Fitting a minibinder to a Lon N-terminal domain

How does a small helical protein grip a surface that mixes oily side chains, charges and exposed backbone? That is the problem at this site on a Lon N-terminal domain-containing protein from Vibrionaceae, where a helix, strands and loops meet. All structures and outcomes here come from computational prediction, and real binding may differ.

The target sequence: MNTYMPLLFQKRHVLPGGRIPLRIAPGPQMEAFKAALREGSNSFGVCMFDQDEHGHNFFQIGTRVTVEDFDISPNNGCLIVTVAGHENFTINHLEQTDEGFFCGDCQFIPPWPETEVRQDQQILAEKLKQMFSKHPELGELHHKKQFDNLSWLCQRWLELLPVPASEKQMLLTAPSCLETYDYLISIMQKTH

The starting binder, 63 residues forming two helices and a connecting loop: MTFEELKKELKKIAKEMAEVVLILQRVLKQNGIKRKKKPITKEEVSDKITEYVLKKVEKYLAQ

A model of the two together, with the target as the first chain:
Amino acid sequence: MNTYMPLLFQKRHVLPGGRIPLRIAPGPQMEAFKAALREGSNSFGVCMFDQDEHGHNFFQIGTRVTVEDFDISPNNGCLIVTVAGHENFTINHLEQTDEGFFCGDCQFIPPWPETEVRQDQQILAEKLKQMFSKHPELGELHHKKQFDNLSWLCQRWLELLPVPASEKQMLLTAPSCLETYDYLISIMQKTH
Amino acid sequence: MTFEELKKELKKIAKEMAEVVLILQRVLKQNGIKRKKKPITKEEVSDKITEYVLKKVEKYLAQ
Repeated sequence: MNTYMPLLFQKRHVLPGGRIPLRIAPGPQMEAFKAALREGSNSFGVCMFDQDEHGHNFFQIGTRVTVEDFDISPNNGCLIVTVAGHENFTINHLEQTDEGFFCGDCQFIPPWPETEVRQDQQILAEKLKQMFSKHPELGELHHKKQFDNLSWLCQRWLELLPVPASEKQMLLTAPSCLETYDYLISIMQKTH
Repeated sequence: MTFEELKKELKKIAKEMAEVVLILQRVLKQNGIKRKKKPITKEEVSDKITEYVLKKVEKYLAQ
């Protein structure tokens, strides 16, 4: 299924089933956000953006989101929107509007199947529960927590860990969460 | 940049944000999204803009 929608390239990443606060900067991002709200819509694409020593990298896999809440930061006056992630998509064609923001012709990607969490995989759920206990503000974003769904767990960990956007792009091309699970376990074992 | 130029630029940014906040509030309601917070009135948005501008001006004058 394809759709044409405004796209915001962000350093904060959200995946299907996830919820994050996004800061909407003045200028092109604000214009894109205004465009997404036209005619009563509350949906747009959030795409990955990265900066390395060679320059800026813009990636093709993003997430269609809907807005669930907003606030105004008291310290810097920025608009903060809470978004919920729905479908991943690939950008088939990207264009820049006269207002300077991006729109794209996007093709939705099938979701990762729900996957049972085996007993030898429970550490992923247990550590996420511990993270939410220590940082309640992170857990509060999620209305339902699917600790028994490995796909949901993997996506939450990809959002939380400082995983490079290029790595997320490769992992998101897989038809299931299994490669991501192996990736997460390998990096968690290296950090102990 | 002069003080008057800074003040004018900050008011422009605040006005844009206020417009977006009012639109966003309406759209969320139209899409059946319930918020715990009371709807923000035009007066409350105007007050927040004024407070934001004054904060930025105070920072500028303090440097």

Each variant is compared with the template, the best design so far, and mutations always refer to the binder.

The binder's Leu24 rests against the target's Phe33, Leu37, Val67 and Phe70, its Lys37 pairs with Asp71, and its Tyr52 meets Asn76 and Gly77. After L24Q, K37E and Y52W, how does it compare with the template? It is predicted to bind far worse, with no reliable placement on the target. A polar amide in an oily patch and an acid facing Asp71 are both plausible causes, but neither can be separated from the bulkier tryptophan.

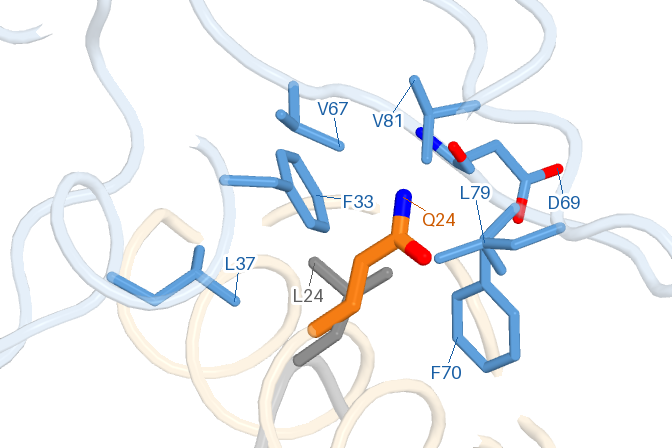
L24Q laid onto the earlier pose near the target's Phe33, Leu37, Val67 and Phe70, with the old side chain gray, the new one orange and target residues blue. Throughout, dashed lines are the polar contacts of just the one model drawn; only those that persist from model to model count as bonds in the text.

Would you expect Y52F alone, which removes the hydroxyl from a tyrosine hydrogen-bonded to the target's Asn76 backbone, to help? No, predicted engagement seems unaffected. Phenylalanine still lies against Asn76 and Gly77, so the hydrogen bond appears dispensable.

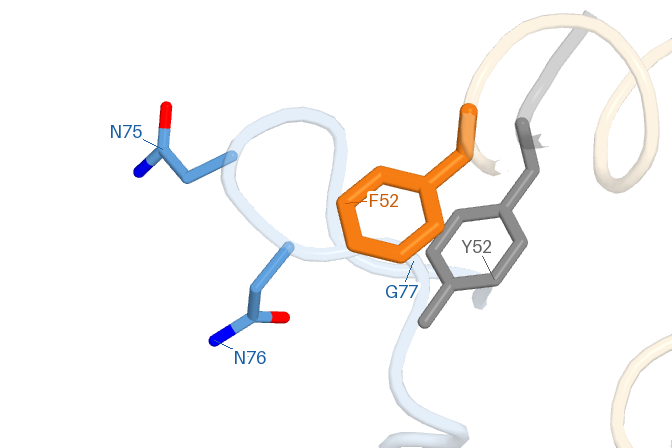
Y52F beside the target's Asn75, Asn76 and Gly77.

In the first helix, Glu16 touches the target's Met30 and sits near the like-charged Glu31, while Val21 contacts Phe70 and Ile72. Do E16R and V21W compromise recognition? Yes, severely: the prediction finds no convincing bound arrangement. Arginine ought to suit Glu31, so tryptophan crowding a valine-sized space is the likelier culprit, though neither is tested alone.

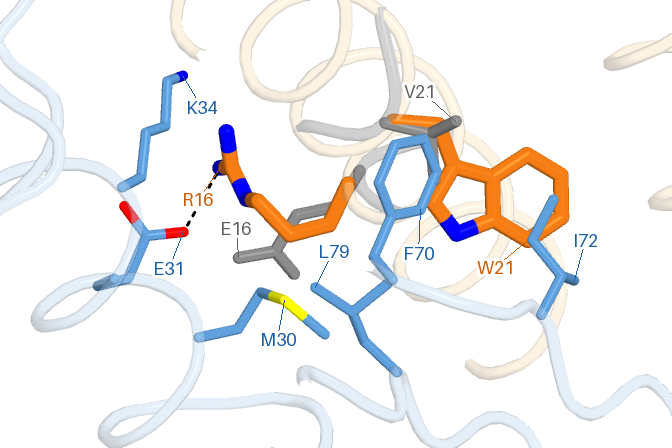
V21W and E16R with the target's Met30, Glu31, Lys34, Phe70 and Ile72.

The binder's Asn31 hydrogen-bonds to the target's Gly40 backbone. Does N31H, combined with E16D beside Met30 and Y52F beside Asn76, help or hurt? Neither, by prediction. His31 keeps the bond and adds contact with the target's Asn42, while Asp16 trades Met30 for a salt bridge to Lys34 and Phe52 again lacks its hydrogen bond. Small gains and losses may cancel.

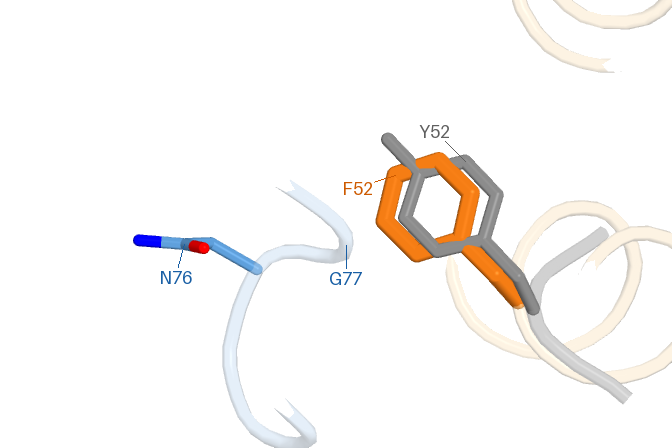
Y52F against the target's Asn76 and Gly77.

In the second helix, Ser46 has no lasting target contact, Lys48 grazes the target's Ile72, and Lys56 grazes Asn76. Do S46K, K48I and K56Q push affinity up or down? Up, the prediction says, and this variant becomes the template. Ile48 settles against Ile72, whereas Lys46 stays clear and Gln56 only brushes Asn75. The new hydrophobic contact is the natural explanation, although the three mutations share the credit.

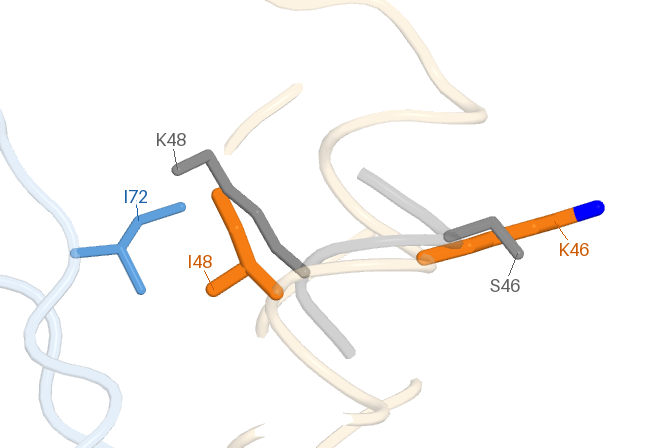
K48I and S46K, shown with the target's Ile72.

Next door, Ile49 makes no consistent contact with the target. What is the net effect of I49M? A net gain in predicted binding, so it is carried forward. Met49 only skims the target's Ile72 and Gly77, but the binder's Met17 now also reaches Ile72. The flexible methionine may help its neighbours settle around that residue.

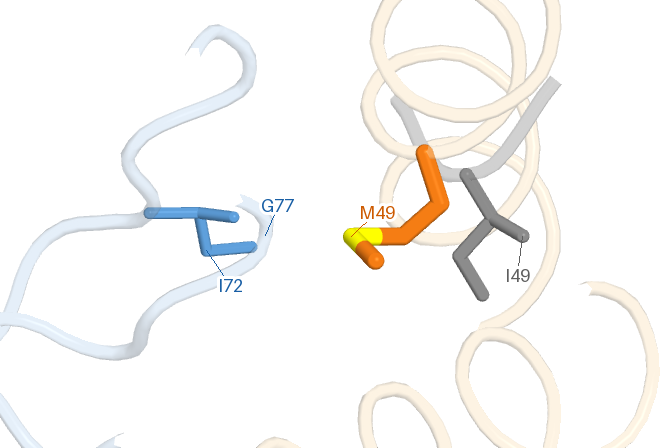
I49M near the target's Ile72 and Gly77.

The binder's Ile13 leans on the target's Pro26, Glu51 leans on Pro74, and Lys55 hydrogen-bonds to Asn75. How does binding compare after I13T, E51A and K55E? It is expected to be worse. All three contacts fade or vanish, as does a salt bridge from the binder's Glu19 to the target's Lys34. The shorter side chains may simply fail to reach.

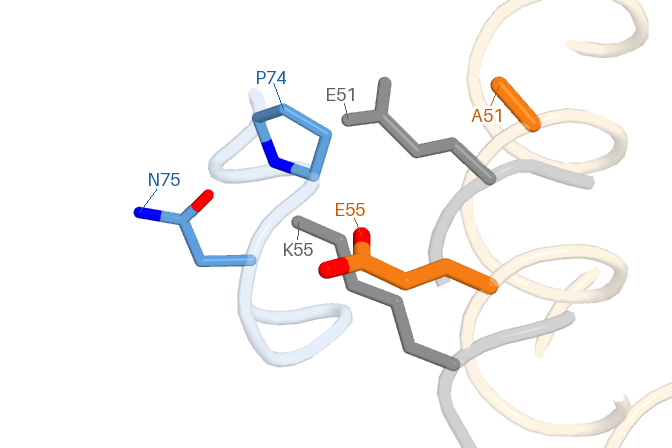
K55E and E51A beside the target's Pro74 and Asn75.

In the binder's loop, Arg35 forms a salt bridge with the target's Asp69 and lies against Phe70. Would you expect R35I to help? No, it is predicted to hinder engagement. Isoleucine keeps the Phe70 contact but cannot pair with Asp69, which suggests that the charge matters.

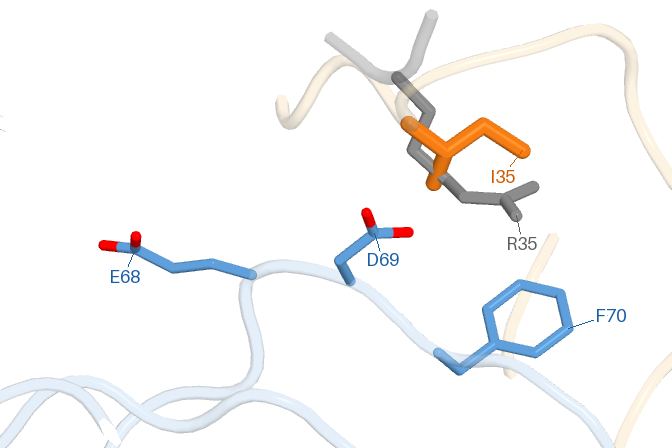
R35I beside the target's Glu68, Asp69 and Phe70.

Does R35M at that same position compromise recognition when joined by V45N, which replaces a valine touching the target's Ile72? Yes, predicted recognition suffers badly. Met35 retains Phe70 without the salt bridge, and Asn45 leaves Ile72. The binder's Met17 also loses Ile72 and Leu79, and a new backbone hydrogen bond from its Lys36 to Asp69 does not compensate. Disturbed packing around Ile72 probably compounds the lost charge.

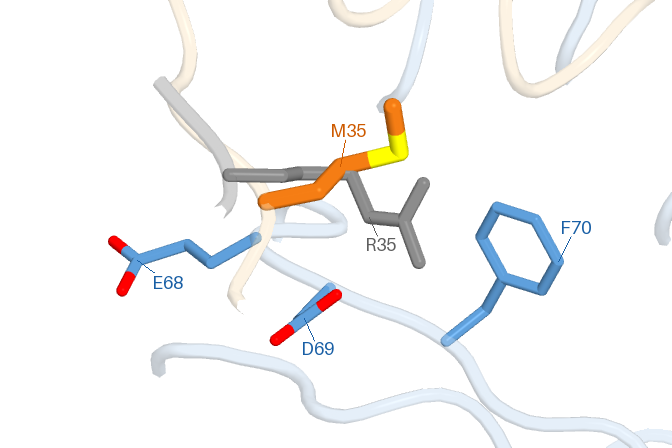
R35M beside the target's Glu68, Asp69 and Phe70.

Back at Ile13, which rests on the target's Pro26, does I13F help or hurt? It hurts predicted binding. The ring keeps Pro26 and adds Gly77, yet the binder's Glu19 again loses its bridge to the target's Lys34. A small shift of the helix could be responsible, and extra contact evidently need not mean a better fit.

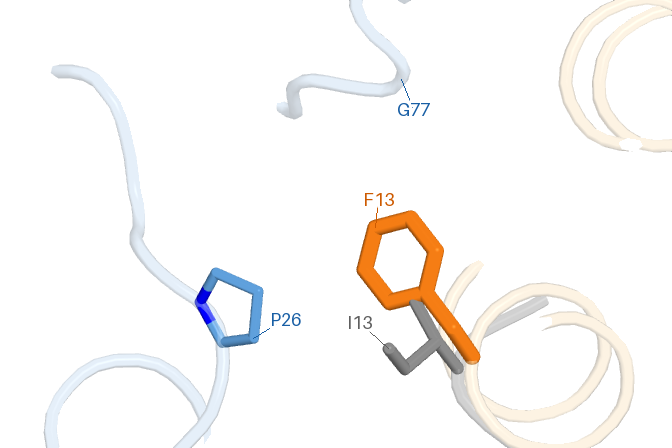
I13F with the target's Pro26 and Gly77.

The template's Leu24 sits among the target's Phe33, Leu37 and Phe70. Does L24K move affinity up or down? Sharply down in the prediction, which no longer yields a dependable complex. This mutation stands alone, and the likely cost is burying a charge among nonpolar side chains.

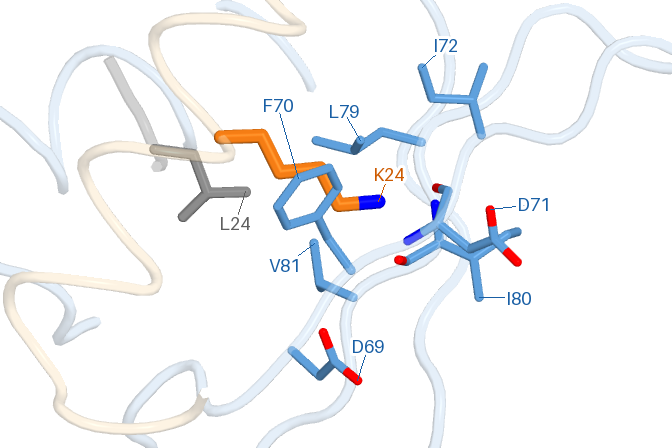
L24K laid onto the earlier pose near the target's Asp69, Phe70, Leu79 and Val81.

Asn31 still bonds to the target's Gly40 backbone, and the binder's Val53 has no stable target contact. What is the net effect of N31H with V53A? A computed gain in binding, giving a new template. His31 preserves the bond and rests on the target's Asn42, while Ala53 stays off the interface. Histidine's wider reach may help, but it appeared earlier in a neutral combination, so alanine could contribute too.

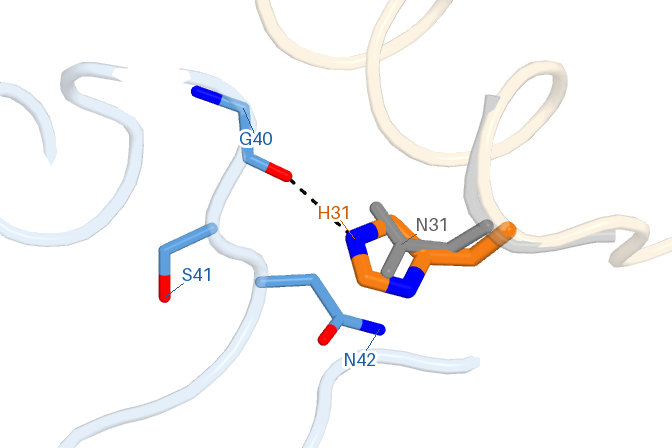
N31H with the target's Gly40, Ser41 and Asn42.

Tyr52 now lies along the target's Pro74, Asn75, Asn76 and Gly77. How does Y52F compare in this setting? It is predicted to bind comparably. Phenylalanine keeps all those contacts, although the binder's Met17 slips off the target's Met30. Once more, the ring seems sufficient.

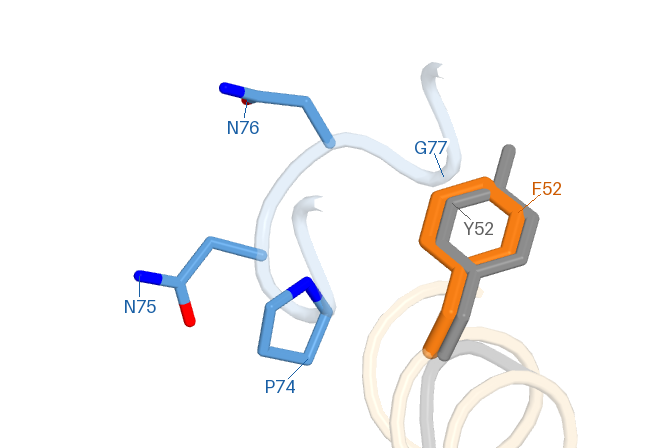
Y52F along the target's Pro74, Asn75, Asn76 and Gly77.

With Leu24 against the target's Phe33, Leu37, Val67 and Phe70, and Glu51 against Pro74, would you expect L24E and E51D to help? No, they should hinder engagement greatly, as no credible docked structure is predicted. E51D may contribute, but glutamine, lysine and glutamate at position 24 all accompany the same collapse, pointing to a need for a nonpolar side chain.

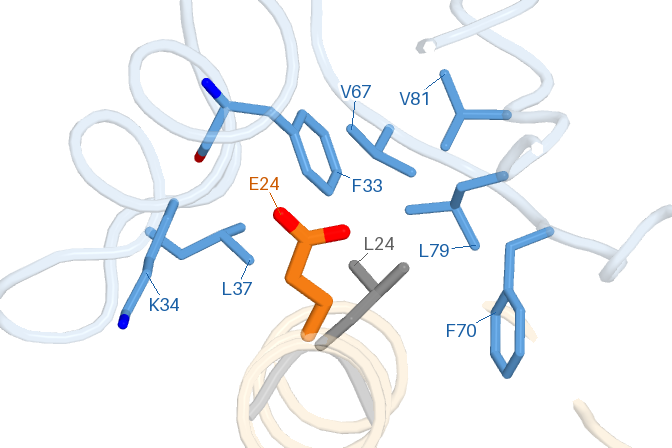
L24E laid onto the earlier pose among the target's Phe33, Leu37, Val67 and Phe70.

The binder's Ile13, Glu16 and Ile23 touch the target's Pro26, Met30 and Leu37, respectively. Do I13R, E16D and I23L compromise recognition? No, it is essentially unchanged in the prediction. Arg13 keeps Pro26, perhaps through its flexible hydrocarbon stem, Asp16 swaps Met30 for a bridge to Lys34, and Leu23 touches both Leu37 and Arg38. Packing gains and losses elsewhere may balance, and the template stays.

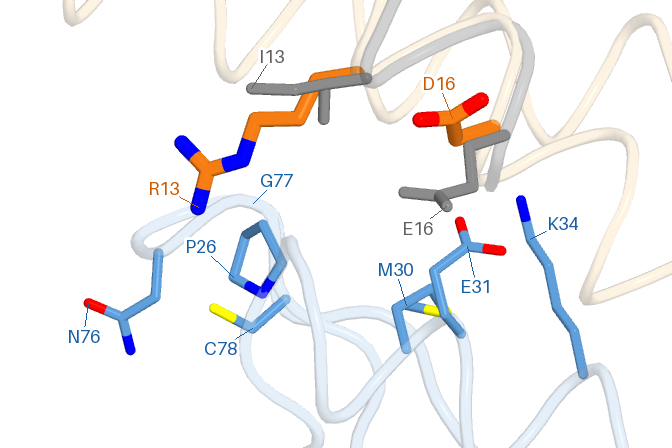
I13R and E16D with the target's Pro26, Met30, Glu31 and Lys34.

The best design overall carries N31H, S46K, K48I, I49M, V53A and K56Q. It is predicted to bind far better than the starting binder, with a confidently modelled interface.

Its sequence: MTFEELKKELKKIAKEMAEVVLILQRVLKQHGIKRKKKPITKEEVKDIMTEYALKQVEKYLAQ

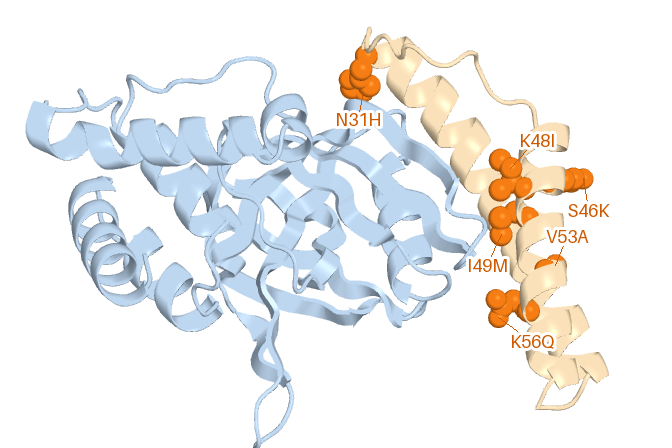
The final complex, with the target pale blue, the binder pale orange and side chains that differ from the start as orange spheres.

For this target, the predictions favor a nonpolar face on the binder's first helix, with Leu24 set among the target's Phe33, Leu37, Val67 and Phe70 and flanked by the binder's Met17, Val20, Val21 and Leu28. They also favor hydrophobic cover around the target's Ile72, supplied by Val45 and Ile48 with Met49 close by.

Around that core, the preferred designs keep positive charges at binder positions 35 and 37, facing the target's Asp69 and Asp71, with the clearer evidence for Arg35. Histidine at 31 suits the target's Gly40 and Asn42, and either tyrosine or phenylalanine serves at 52. The predictions argue most strongly against polar or charged residues at 24, and also against a neutral residue at 35 or phenylalanine at 13. Tryptophan at 21, asparagine at 45 and trimming the contacts at 51 and 55 look risky as well, though each is seen only alongside other mutations.